Interviewer: The target is Cmr5, a bacterial CRISPR type III-B protein: MTIQTRSQQFAQRAYQRIAARNPDDEYRSFARSFPSLIHTCGLAQALAFAKAKEKSDYLEDLAAVLSTQADTLERHSREHPVSGYIRLSRNALEAANWLKRYVEAAKEGT

The starting minibinder is: SSEREERFKRLLRYLRRLQEENGIEDDELEAPLRALERKLKQGKVNKGAFAALYLLIKFAEKEARRKNQ

The predicted pose of the binder on its target:
Amino acid sequence: MTIQTRSQQFAQRAYQRIAARNPDDEYRSFARSFPSLIHTCGLAQALAFAKAKEKSDYLEDLAAVLSTQADTLERHSREHPVSGYIRLSRNALEAANWLKRYVEAAKEGT
Amino acid sequence: SSEREERFKRLLRYLRRLQEENGIEDDELEAPLRALERKLKQGKVNKGAFAALYLLIKFAEKEARRKNQ
């Protein structure tokens, strides 16, 4: 029926999550930095950091962009074999970058 | 550039001192911090590395303030 690229799907979902969230400054600040955290230390450690710092709203939005749930995303980041983990990490990084783009586009300042 | 790397080093030292002085023991902070130290050794100090480091400093400063109430 409708043919969309993965990137278009991620963009649409990220837009919808950010619009529904109406993020505050704390969410925007975290979302701006999280792609860099994934790139620096990898997906599993970045997700563990977000969980430990009680960023459940962010993790829920990231999981929604990836068409999964936060607990499933966290579990898969720990349990997938190398090839699955690499693919998940690429997708999660792209999803996180879309969330970053939409919080930066929001008119709420910081 | 050497100025960028020196600024990054100063921020890393600040974060490490903040941890030591406040008794911050946080494995989820330590792992990304070690990754940033590796980026410095590799000469890969870019905008993304600074963004990650500022995030870690922000959370370490929050914890330090909590401990000093």
């Amino acid at each position: 029926m409708t043919i969309q690229t993965r990137s278009q799907q991620f963009a649409q979902r990220a837009y919808q999550r950010i619009a529904a969230r109406n993020p505050d400054d704390e969410y925007r600040s975290f979302a701006r930095s999280f792609p860099s955290l994934i790139h620096t230390c990898g997906l599993a450690q970045a997700l563990a950091f977000a969980k430990a710092k009680e960023k459940s709203d962010y993790l829920e939005d990231l999981a929604a962009v990836l068409s999964t749930q936060a607990d499933t995303l966290e579990r898969h980041s720990r349990e997938h074999p190398v090839s699955g983990y690499i693919r998940l990490s690429r997708n999660a990084l792209e999803a996180a970058n879309w969330l970053k783009r939409y919080v930066e586009a929001a008119k709420e300042g910081t | 550039s050497s100025e960028r790397e020196e600024r990054f080093k100063r921020l890393l030292r600040y974060l490490r001192r903040l941890q030591e002085e406040n008794g911050i023991e946080d494995d989820e902070l330590e792992a990304p911090l070690r990754a940033l130290e590796r980026k410095l050794k590799q000469g890969k100090v870019n905008k993304g590395a600074f963004a990650a480091l500022y995030l870690l400093i922000k959370f370490a400063e929050k914890e330090a303030r909590r401990k000093n109430q």

Where do they meet?

Designer: On a mostly helical patch where the target's Phe30, Leu37 and Phe49 form a hydrophobic centre, bordered by Thr40, Cys41 and the charged Glu26, Lys53 and Lys55. The binder covers it with its second and third helices. All the structures and binding effects here are computed predictions, with no laboratory measurement behind them.

Interviewer: The first round makes three swaps in the binder: alanine 52 to lysine, leucine 55 to alanine and phenylalanine 59 to alanine. What happens?

Designer: It scores far below the start, and the model cannot place it reliably. All three third-helix residues originally touch the target's hydrophobic centre. Removing two large side chains while adding a charge plausibly spoils that fit, though their effects can't be separated.

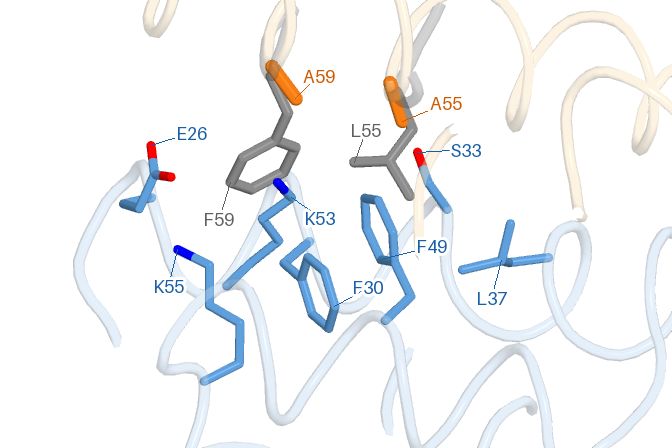
Phenylalanine 59 and leucine 55 to alanine, overlaid on the earlier pose, with old side chains gray, new ones orange and target residues, including Phe30, Leu37 and Phe49, blue. In every panel, a dashed line is a polar contact in that particular model; the discussion ignores those that don't recur across predictions.

Interviewer: What about lysine 39 to glutamate, alanine 52 to leucine and phenylalanine 59 to proline?

Designer: Much less likely to bind, by the model, again without a dependable pose. Binder Phe59 normally lies against target Phe30, Phe49, Lys53 and Lys55. Proline removes that ring and tends to break helices, making it a suspect, but only one of three.

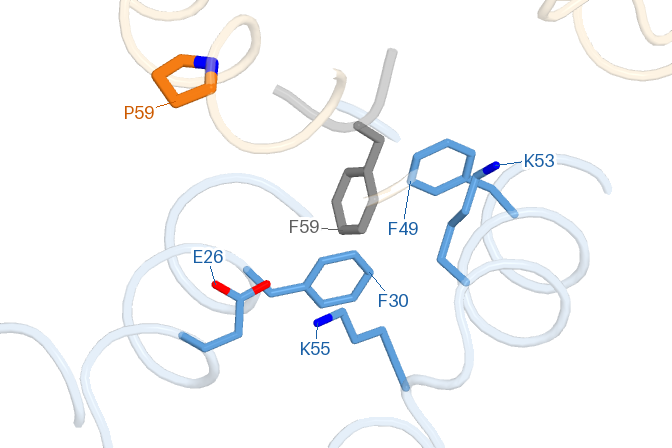
Phenylalanine 59 to proline, overlaid on the earlier pose near target Phe30, Phe49 and Lys53.

Interviewer: And lysine 62 to asparagine alone?

Designer: The modelled interface deteriorates. Binder Lys62, on the third helix, forms a salt bridge with target Glu26, whereas the shorter, neutral asparagine makes no lasting contact. That attraction apparently outweighs any repulsion from nearby target Lys55.

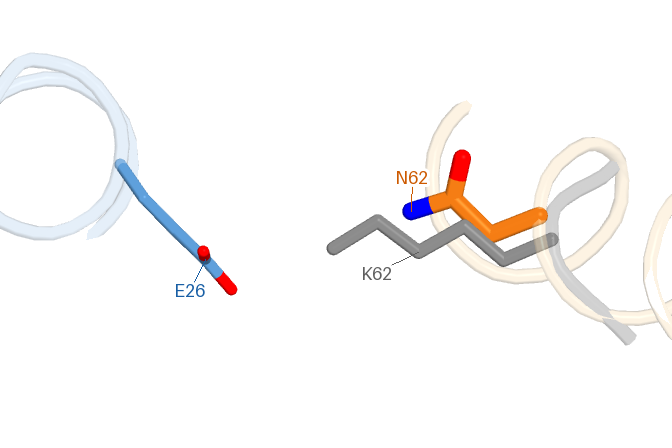
Lysine 62 to asparagine, beside target Glu26.

Interviewer: How does proline 32 to valine fare?

Designer: It scores far above the start and becomes the incumbent, the design that subsequent swaps build on. In the second helix, proline touches target Leu37 and Cys41; valine meets Leu37 and Phe49. It probably fits the hydrophobic centre better, and it restores the backbone hydrogen bond donor that proline lacks.

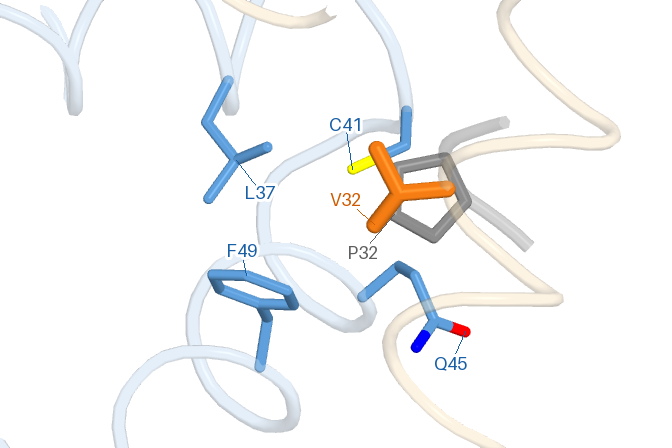
Proline 32 to valine, among target Leu37, Cys41, Gln45 and Phe49.

Interviewer: Nearby, what does leucine 29 to isoleucine do?

Designer: It scores level with the incumbent and isn't kept. Leucine only grazes target Phe49, and its isomer grazes Phe49 and Lys53, suggesting a peripheral position. Binder Val32 loses its Phe49 contact without evident cost.

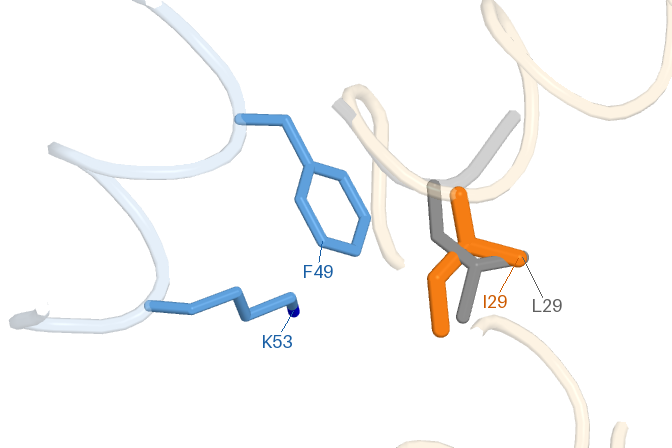
Leucine 29 to isoleucine, near target Phe49 and Lys53.

Interviewer: Suppose leucine 29 to isoleucine comes with leucine 18 to phenylalanine and aspartate 27 to glutamate?

Designer: The modelled interface is essentially unchanged, so the incumbent stays. Binder positions 18 and 27 have no persistent contact with the target before or after, and Ile29 again just brushes it.

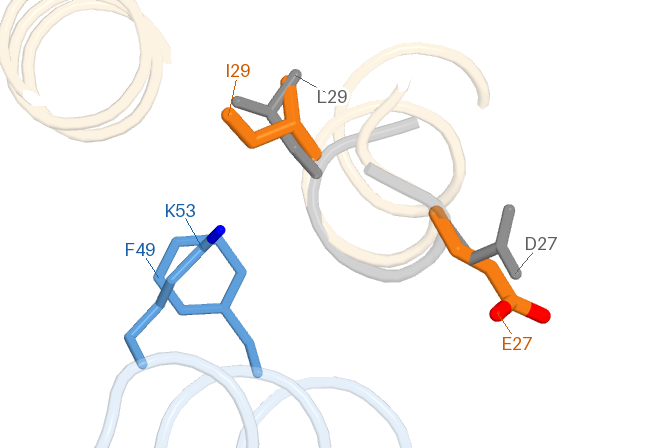
Leucine 29 to isoleucine and aspartate 27 to glutamate, with target Phe49 and Lys53.

Interviewer: What comes of glutamate 28 to glutamine, leucine 55 to valine and phenylalanine 59 to tyrosine?

Designer: About as likely to bind, by the model, and not carried forward. Binder Gln28 adds a hydrogen bond to target Gln45, and binder Lys58 gains a salt bridge with target Glu26. The tyrosine hydrogen bonds to target Glu26 and Lys55 but leaves Phe30. Meanwhile the smaller Val55 retains only target Phe49, and binder Val32 loses target Leu37. Polar gains may offset lost packing.

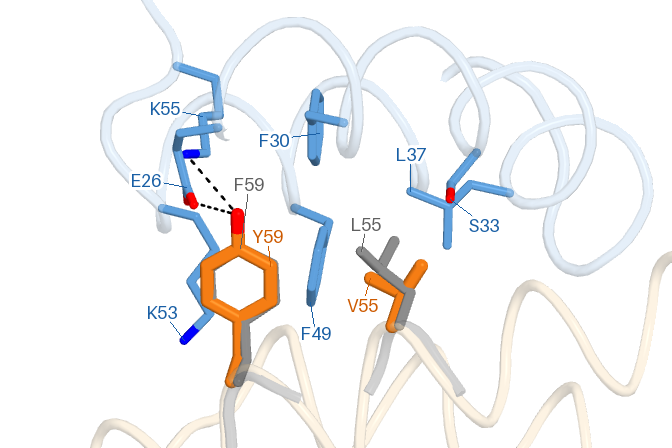
Phenylalanine 59 to tyrosine and leucine 55 to valine, with target residues including Glu26, Phe30, Phe49 and Lys55.

Interviewer: And leucine 56 to phenylalanine?

Designer: That scores far below the incumbent. Binder Leu56, on the third helix, rests against target Phe49. A rigid ring may be too bulky there, although the variant has no trustworthy pose to confirm it.

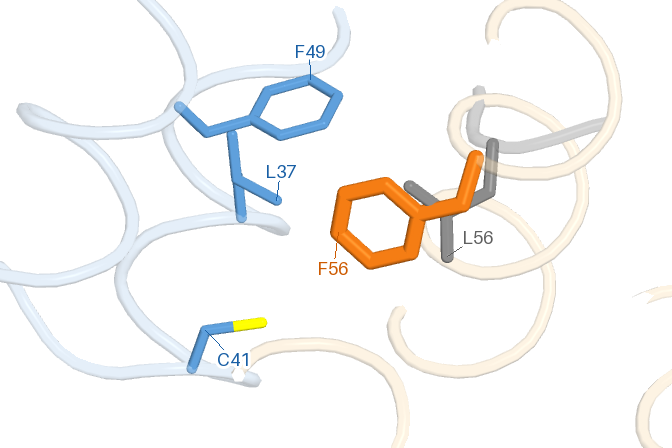
Leucine 56 to phenylalanine, near target Leu37, Cys41 and Phe49.

Interviewer: What about valine 32 to methionine?

Designer: The modelled interface deteriorates sharply. Methionine keeps target Phe49 but trades Leu37 for Cys41 and Gln45, while binder Ala35 loses target Thr40. The long side chain seems to spill toward the rim, where compact valine stays central.

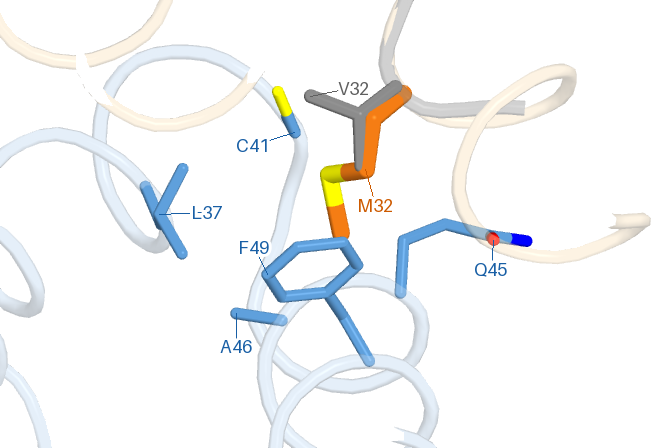
Valine 32 to methionine, with target Leu37, Cys41, Gln45 and Phe49.

Interviewer: How does leucine 56 to tyrosine compare with the incumbent?

Designer: By the model, it is far less likely to bind. Leucine's packing against target Phe49 gives way to an uncertain placement. Since phenylalanine does the same, the ring is a likelier cause than the hydroxyl.

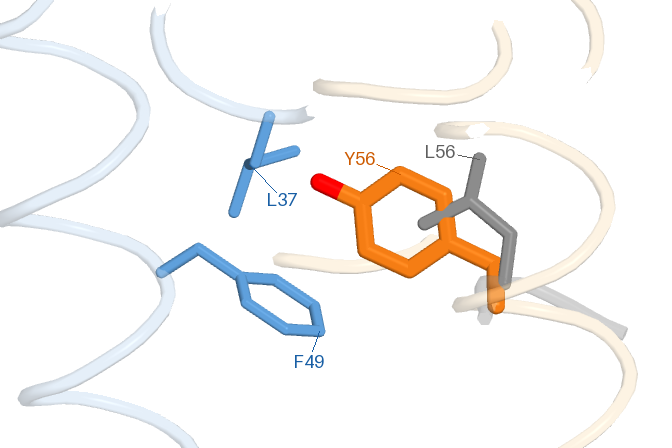
Leucine 56 to tyrosine, beside target Leu37 and Phe49.

Interviewer: This round takes leucine 36 to glutamine. The result?

Designer: It scores below the incumbent. Either side chain reaches target Thr40 from the second helix, and binder Ala52 even picks up target Leu37, so the contacts don't explain the drop. Perhaps a polar amide is less comfortable there than leucine.

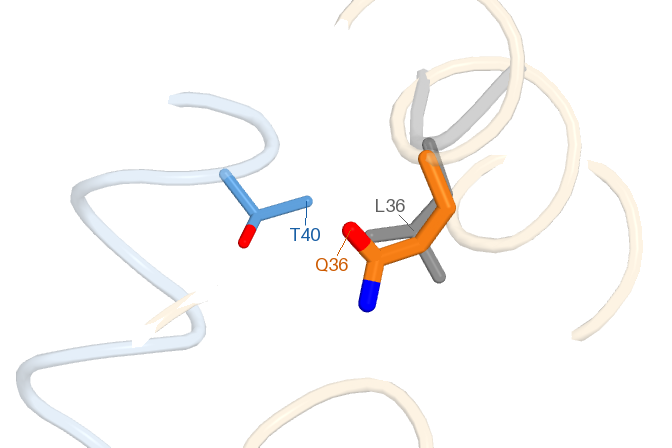
Leucine 36 to glutamine, next to target Thr40.

Interviewer: What about glutamate 28 to lysine, alanine 52 to leucine and leucine 56 to methionine?

Designer: The modelled interface deteriorates. Binder Lys28 keeps target Ala48 and Phe49 but loses the target's Ala52. Binder Leu52 extends from target Thr40 to Ser36 and Leu37, and the methionine still meets Phe49. Elsewhere, the binder's backbone gains hydrogen bonds to target Ser33 and Ser36, target Cys41 touches binder Val32 instead of Ala35, and binder Leu55 loses target Leu37. With so much shifting, no single swap can be blamed.

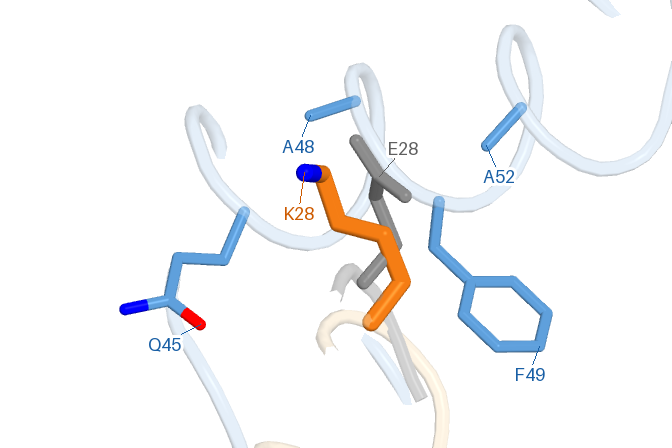
Glutamate 28 to lysine, with target Gln45, Ala48, Phe49 and Ala52.

Interviewer: And leucine 11 to isoleucine, glycine 48 to asparagine and alanine 52 to valine?

Designer: The modelled interface improves, and all three enter the new incumbent. On the third helix, Gly48 only skims target Ser36 and Thr40, whereas asparagine hydrogen bonds to Ser36 and nestles against it and His39. Binder Val52 adds target Ser36 and Leu37 to alanine's Thr40 contact. Binder Ile11 stays off the interface, while Glu28 and Ala35 lose target Ala48 and Thr40 respectively. Better filling around Ser36 is a plausible explanation, but no swap is tested alone.

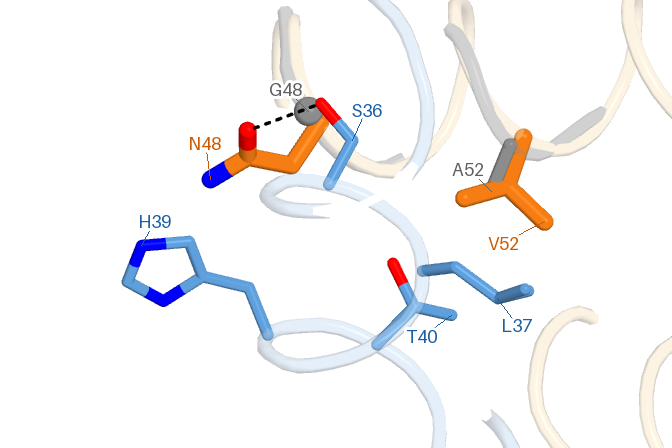
Alanine 52 to valine and glycine 48 to asparagine, with target Ser36, Leu37, His39 and Thr40.

Interviewer: From there, what do valine 32 to asparagine, valine 52 to glutamate and leucine 56 to glutamate do?

Designer: The design scores far below the incumbent, with no convincing pose. The original side chains together cover target Leu37 and Phe49. Burying an amide and two negative charges there would probably cost too much in lost interactions with water.

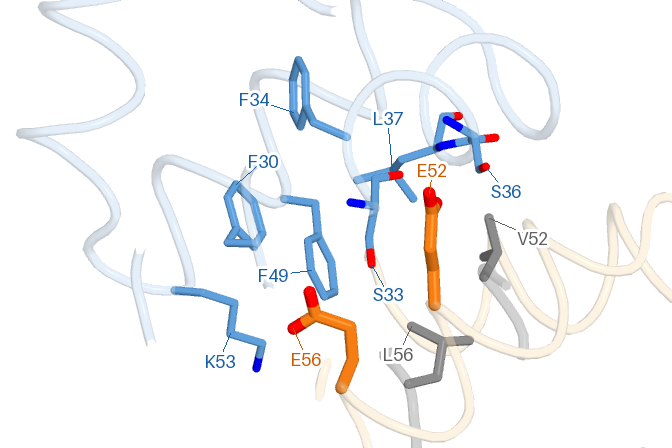
Valine 52 and leucine 56 to glutamate, overlaid on the earlier pose near target Ser36, Leu37 and Phe49.

Interviewer: How about glutamate 5 to leucine?

Designer: It roughly ties with the incumbent, which stays. Neither residue engages the target from this first-helix position. Binder Glu28 regains target Ala48, to no clear benefit.

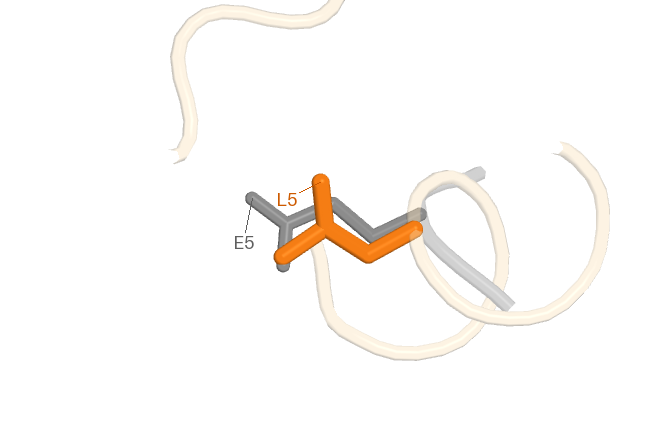
Glutamate 5 to leucine, with no target residue near enough to draw.

Interviewer: And aspartate 26 to serine, leucine 36 to glutamine and leucine 55 to phenylalanine?

Designer: Much less likely to bind, by the model, and the binder sits differently. Its loop residue Asp26 forms a salt bridge with target Lys53 that serine loses, and position 36 leaves target Thr40. Where binder Leu55 touches target Ser33 and Leu37, phenylalanine meets Ile38, Ile86, Ser89, Arg90 and Leu93. Those contacts belong to another patch, so they don't signal a better fit at the original site.

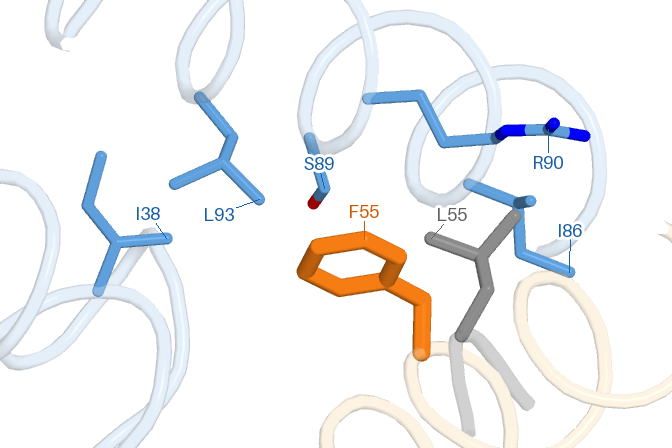
Leucine 55 to phenylalanine, with the old binder overlaid on the new pose near target Ile38, Ile86, Ser89, Arg90 and Leu93.

Interviewer: Which design comes out best overall?

Designer: The one carrying proline 32 to valine, leucine 11 to isoleucine, glycine 48 to asparagine and alanine 52 to valine. It scores far above the start, with a confidently predicted interface.

Its sequence is: SSEREERFKRILRYLRRLQEENGIEDDELEAVLRALERKLKQGKVNKNAFAVLYLLIKFAEKEARRKNQ

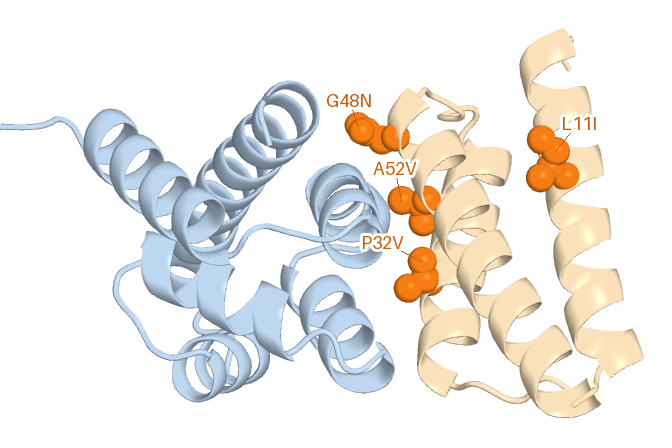
The final complex, with the target pale blue, the binder pale orange and side chains that differ from the start as orange spheres.

Interviewer: So what does this target want from a binder?

Designer: The predictions favor closely fitted aliphatic side chains over target Leu37 and Phe49. The clearest cases are valine at binder position 32, ahead of proline or methionine, and leucine at 56, ahead of phenylalanine or tyrosine. Binder Val52, Leu55 and the aromatic Phe59 complete that face, though their evidence comes from combined swaps, one of which tolerates valine at 55 with tyrosine at 59.

Around the rim, they favor binder Leu36 against target Thr40 and a positive Lys62 opposite target Glu26. The best design also pairs binder Asn48 with target Ser36 and binder Asp26 with target Lys53, neither tested alone.

They argue against proline in the contacting helices, extra bulk at 32 or 56, and stripping the central side chains or making them charged. Swaps confined to positions with little target contact leave predicted binding about where it is.